A tryptophan, set in a helix among leucines and a phenylalanine, was the most distinctive residue of the site considered here. The target was a bacterial methylated-DNA--protein-cysteine methyltransferase, and the binder was a 71-residue minibinder.

Target sequence: MIRIEERDERIVRVDFEQEFPEDEECEVAETACLWQAFTQLQEYLEGKRQTFELILHPEGTEFQKAAWQALMEIPYGETRTYKQQAESIGKPKALRAIGMANHRNPIPIFIPCHRVIGADGSLTGYGGGLQIKRTLLDLERRTLEKQRETELRKAAQ

Starting binder: MKRKALPVGAIVENEEGERFEVVSRFYDRGDKSILEPALVIDKNGDLHVLMLRDGELFDPKSREKFKIIKR

All structures were models, and effects on binding were predicted from those models rather than measured. The starting binder had no reliable placement on the target. Each step made several replacements in the best design so far.

Step 1, R25A+L50H+D59K, was predicted to bind worse than the start. It removed a charge from strand 2, made strand 4 more polar and reversed a loop charge. Neither design had a dependable pose, so contacts could not explain the result.

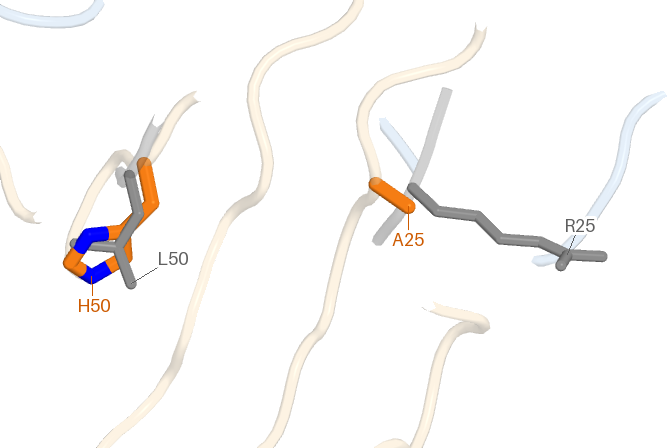
R25A+L50H, with old side chains gray and new ones orange; target residues, blue in other close-ups, lay too far away to be drawn. Here and below, any dashes link polar atoms that lie close in one sampled model; the text counts only contacts that most of the models share.

With F26L+E36K+L39R in step 2, computed binding went down. Strand 2 lost an aromatic ring and strand 3 gained two positive side chains, while the binder's position stayed uncertain.

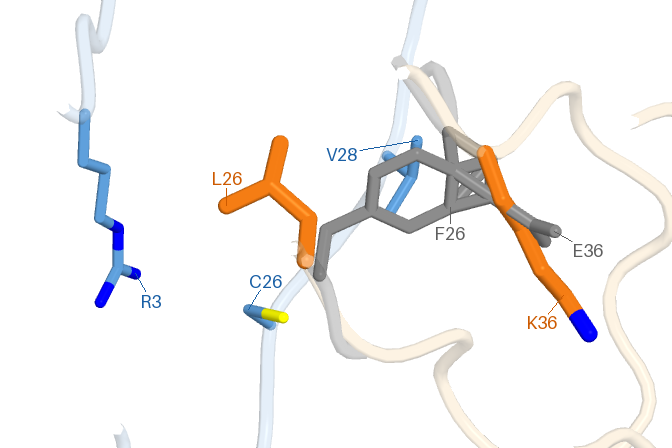
F26L+E36K beside target Arg3, Cys26 and Val28.

Step 3 tried D28T+S33A+E36P and was predicted to bind worse, again without a trustworthy pose. Two acids and a serine were replaced, and strand 3 received a proline, which lacks the backbone NH used in strand pairing.

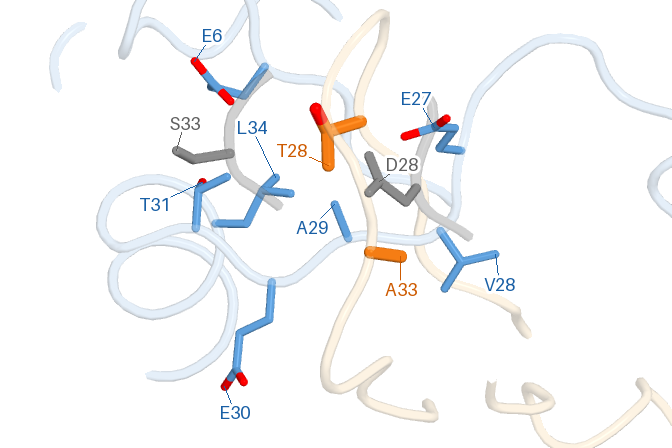
D28T+S33A with target Glu6, Glu27, Val28 and Ala29.

R25W+R29E+R53K lowered computed binding in step 4. Two strand 2 arginines became a large aromatic and an acid, and a loop arginine became lysine. No clear interface emerged.

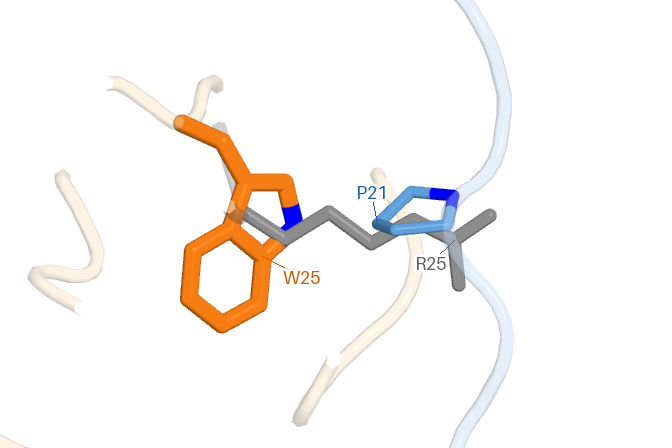
R25W next to target Pro21.

In step 5, R25D+F26H+V49N was predicted to bind worse. It reversed a charge and made hydrophobic positions in strands 2 and 4 more polar, leaving the placement unresolved.

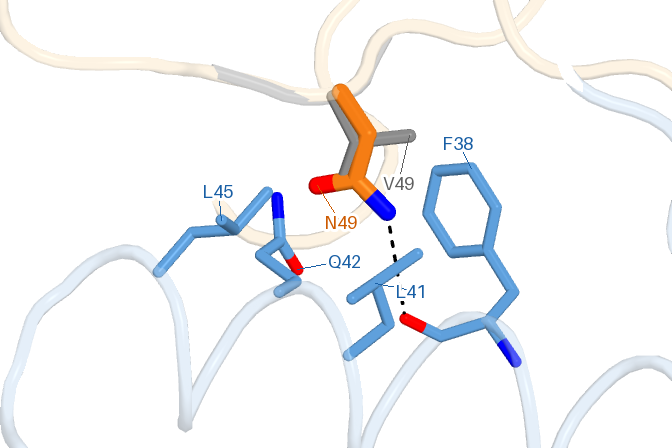
V49N among target Phe38, Leu41, Gln42 and Leu45.

Step 6 brought K32R+D59L+K61F, and computed binding went down. Strand 3 kept its positive charge, while the binder's helix and the preceding loop gained hydrophobic side chains. The extra nonpolar surface did not settle the pose.

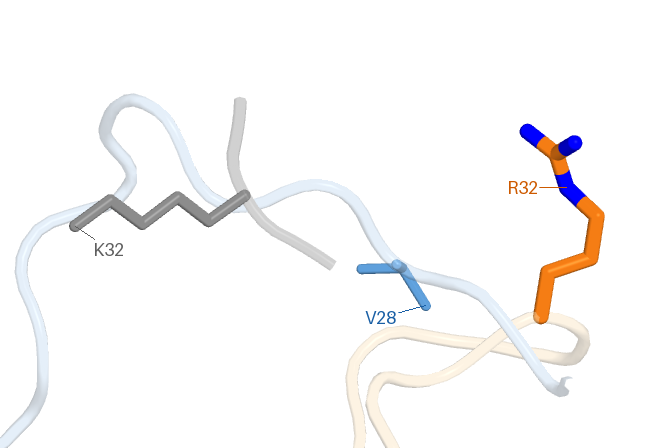
K32R near target Val28.

F26L+D28E+R53A, in step 7, was also predicted to bind worse. Removing a ring and lengthening an acid in strand 2, while trimming a loop arginine, produced no contacts firm enough to interpret.

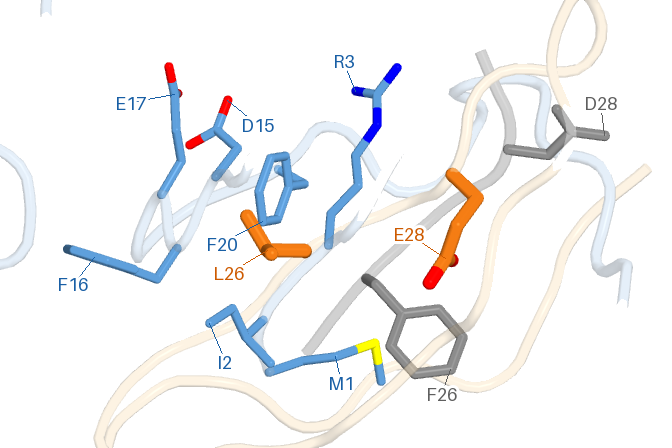
F26L+D28E with target Met1, Ile2, Arg3 and Phe16.

After S24V+S33Y+P60W in step 8, computed binding fell. Bulkier side chains entered strands 2 and 3 and the helix, but the binder still lacked a definite site.

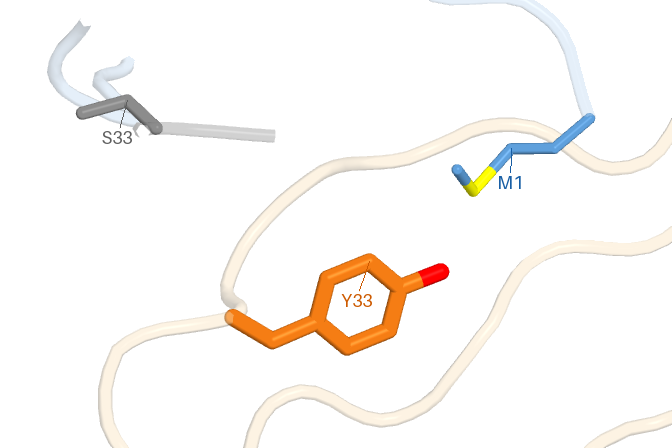
S33Y beside target Met1.

Step 9, S24R+D28N+V49W, was predicted to bind worse. Strand 2 became more positive and strand 4 gained a large ring, with no credible pose to show which mattered.

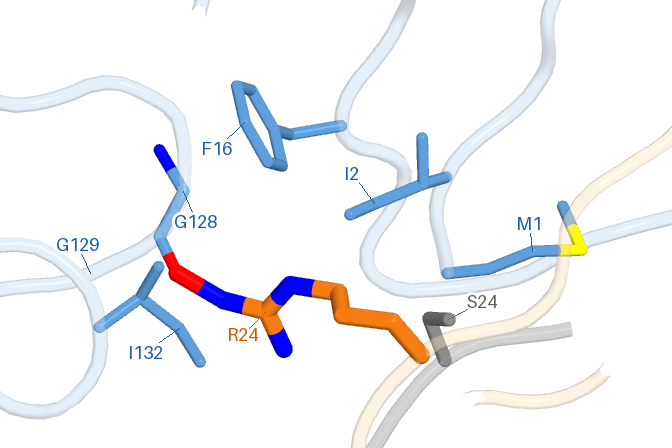
S24R with target Met1, Ile2, Phe16 and Ile132.

For D28N+R53K+P60A in step 10, computed binding went down. These replacements neutralised a strand 2 acid, kept a loop charge and removed the helix proline. The docking remained ambiguous.

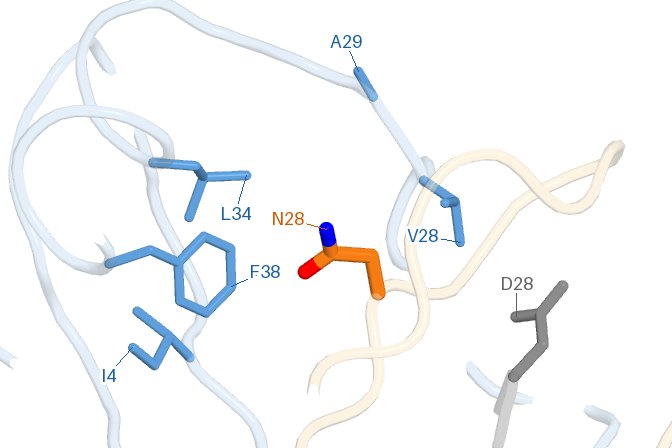
D28N near target Ile4, Val28, Ala29 and Leu34.

Step 11 introduced F26M+Y27W+V49Y and was predicted to bind worse. Reshaping the hydrophobic side chains of strands 2 and 4 gave no reliable interface, and the start remained the best design so far.

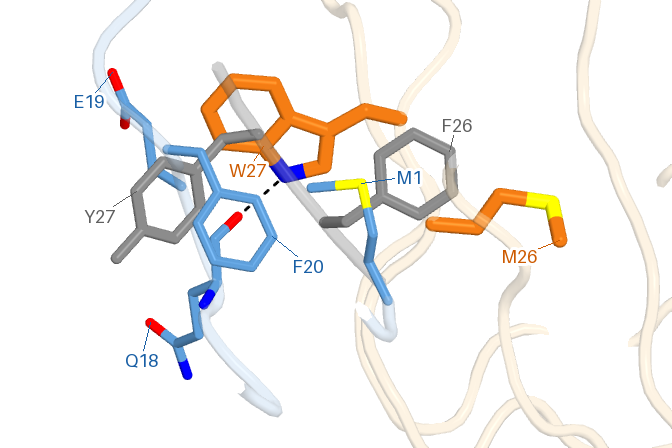
F26M+Y27W with target Met1, Gln18, Glu19 and Phe20.

Step 12 introduced G9R+F26V+P37F and was predicted to bind better. A defined pose appeared. Binder Phe37, in strand 3, made a backbone hydrogen bond with target Ile2 and nestled against target Ile2, Ile4, Phe38 and Leu41. Binder Val26, in strand 2, paired its backbone with target Met1 and lay against target Met1, Ile2 and Arg3. Binder Arg9, in strand 1, made no lasting contact.

Exchanging proline for phenylalanine plausibly did two jobs, freeing a backbone NH for strand pairing and supplying a ring for the hydrophobic patch between the target's strand and helix. No variant isolated that replacement, however. All three were carried forward.

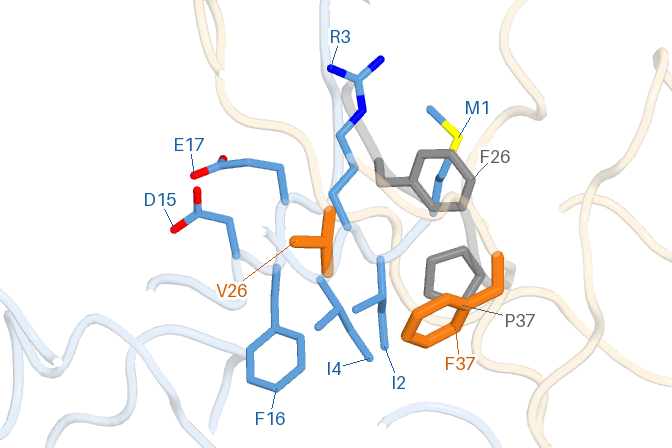
F26V+P37F with target Met1, Ile2, Arg3 and Ile4.

V26L+A38S+P60K, in step 13, was predicted to bind far worse than this new best design so far, and the defined pose was lost. Binder Pro60 had rested on target Trp35 and Phe38, an aromatic surface that may have suited its compact ring better than a charged lysine. Leucine at binder position 26 gave up valine's strand-favoring beta branch, while binder Ala38 had only grazed target Met1. The effects could not be separated.

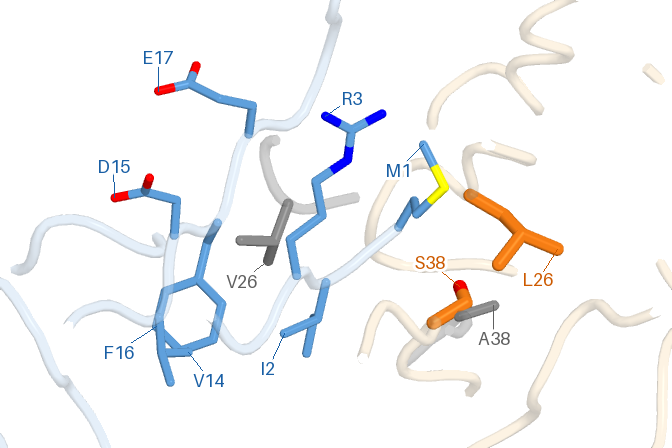
V26L+A38S laid onto the earlier pose, with target Met1, Ile2, Arg3 and Phe16.

In step 14, E36I+M51V+R53V sent computed binding sharply down. Binder Glu36 had touched target Met1 and Val28, binder Met51 had lain on target Trp35 and Phe38, and binder Arg53 had formed a salt bridge with target Glu30. The variant could no longer be placed reliably. Valine could not keep that salt bridge, and probably lacked methionine's reach toward the aromatic pair.

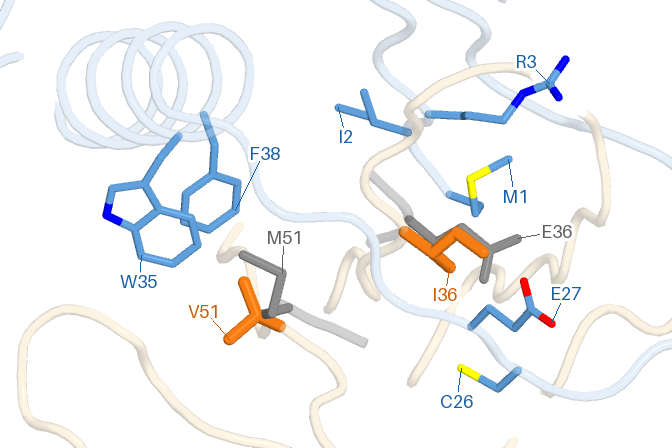
E36I+M51V with target Met1, Arg3, Trp35 and Phe38.

Step 15 made A38S+D59N+K61V, and computed binding went up by a large margin. Binder Asp59, in the loop before the helix, had hydrogen-bonded to target Gln42; asparagine, both a donor and an acceptor, reached target Thr39 as well. Binder Lys61 had formed a salt bridge with target Glu46 but also sat near the positive target Lys48. Valine gave up both the attraction and the likely repulsion, fitting against target Gln42 and Glu46. Binder Ser38, like the alanine, only brushed target Met1.

The whole pose also shifted. Binder residues 24 to 26 lost contacts with target Met1, while binder Arg3 and Ala5 gained backbone hydrogen bonds with target Val28 and Cys26, respectively. The gain may therefore have reflected both local chemistry and the new arrangement. These replacements joined the best design so far.

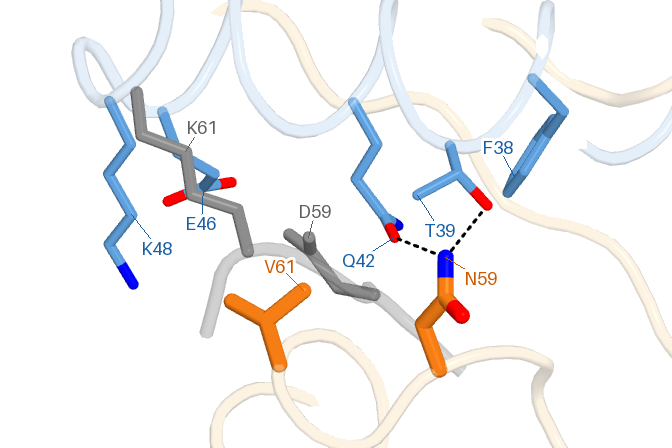
D59N+K61V with target Thr39, Gln42, Glu46 and Lys48.

L6Y+R9K+F58I, in step 16, was predicted to bind worse. Binder Leu6 had lain along target Asp23, Glu24 and Glu25, and binder Arg9 had by now formed a salt bridge with that aspartate. Neither tyrosine nor lysine held a steady contact, so keeping the positive charge did not preserve the bridge here. Binder Ile58 still met target Trp35 and Phe38, but the neighbouring Asn59 lost its hydrogen bond to target Thr39.

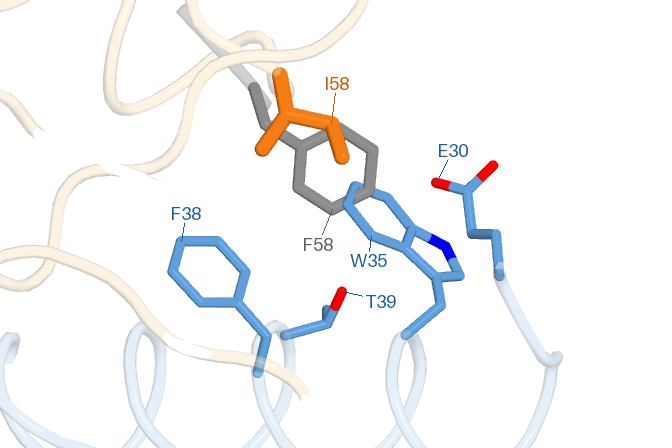
F58I beside target Glu30, Trp35, Phe38 and Thr39.

With R3H+I34V+E36M in step 17, computed binding dropped steeply and the pose became uncertain. Binder Arg3 had paired with target Val28, and binder Ile34 had leaned on target Arg3 and Glu5. Binder Glu36 had touched target Phe20 and formed a salt bridge with target Arg3. Methionine could not supply that charge, one plausible contribution to the loss.

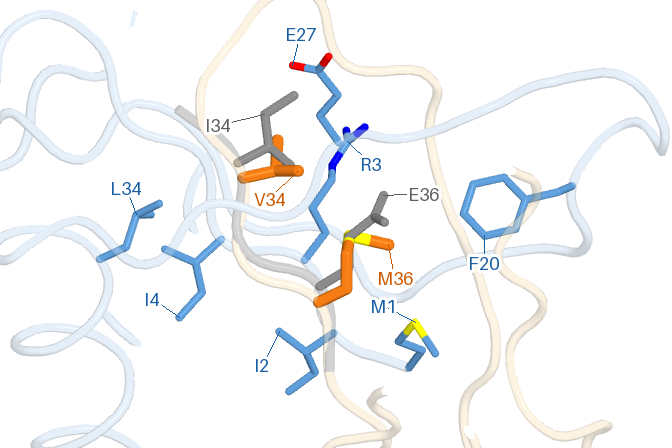
I34V+E36M with target Ile2, Arg3, Ile4 and Phe20.

Step 18, S24Y+L35M+D46S, was predicted to bind far worse, with no dependable pose remaining. Binder Leu35 had paired its backbone with target Ile4 and pressed against target Leu34 and Phe38, and binder Asp46 had formed a salt bridge with target Arg142. Losing that charge or loosening that packing may have mattered, as may adding bulk where binder Ser24 had just skimmed target Phe20.

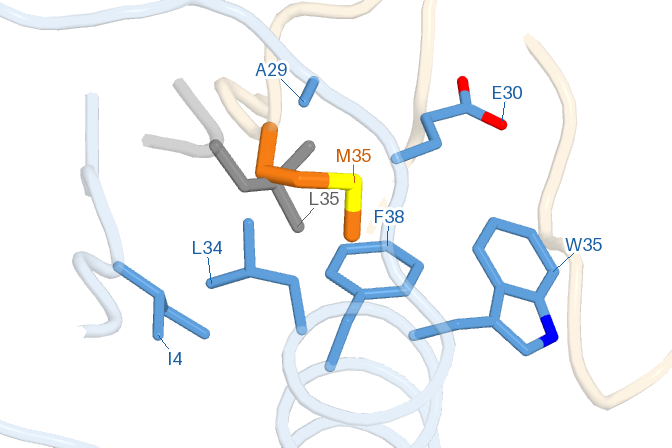
L35M among target Ile4, Leu34, Trp35 and Phe38.

In step 19, V26L+R29G+M51P took computed binding far down, although a defined pose survived. Binder Leu26 touched target Ala29, Thr31 and Trp35 but lacked valine's backbone hydrogen bond with that alanine. Glycine erased the salt bridge from binder Arg29 to target Glu24. Binder Pro51 still contacted target Trp35 and Phe38, yet proline and glycine generally suit strands poorly and may have distorted the sheet.

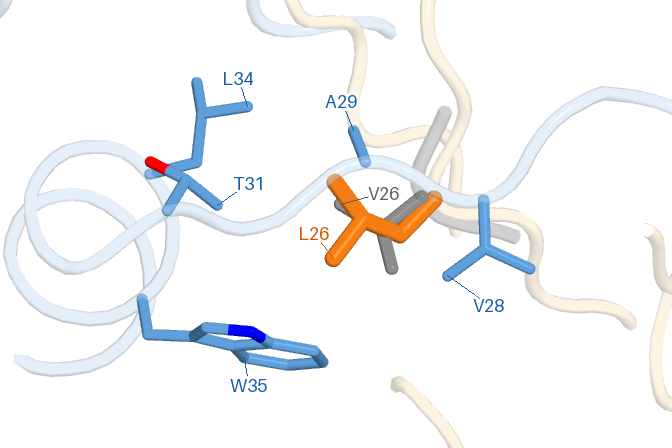
V26L with target Ala29, Thr31, Leu34 and Trp35.

The best design overall came from step 15. It carried G9R+F26V+P37F+A38S+D59N+K61V, had a confidently modelled interface and was predicted to bind far better than the start.

Final binder: MKRKALPVRAIVENEEGERFEVVSRVYDRGDKSILEFSLVIDKNGDLHVLMLRDGELFNPVSREKFKIIKR

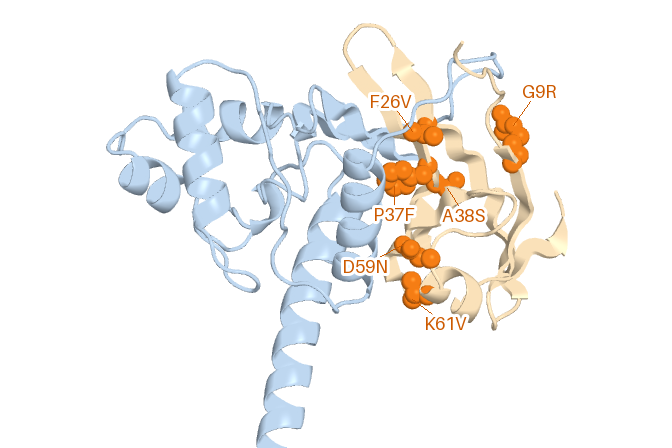
The final complex, with the target pale blue, the binder pale orange and side chains that differed from the start as orange spheres.

The predictions favored a binder that paired its backbone with the target's first strand and its Cys26 to Ala29 loop, while covering the helix around target Trp35 and Phe38. On the binder, this meant an aromatic at 37, leucine at 35, valine at 26, and hydrophobic side chains at 49, 51 and 58. A neutral amide at 59 and a small nonpolar residue at 61 suited the region around target Gln42. At the rim, binder Arg9 and Arg29 met the target's acidic loop, while binder Glu36 and Asp46 met target arginines.

The predictions disfavored variants that put proline or glycine into the contacting strands, placed leucine at 26 or lysine at 60, or removed the rim's salt bridges. Because replacements always came in groups, each preference at a single position remained an inference.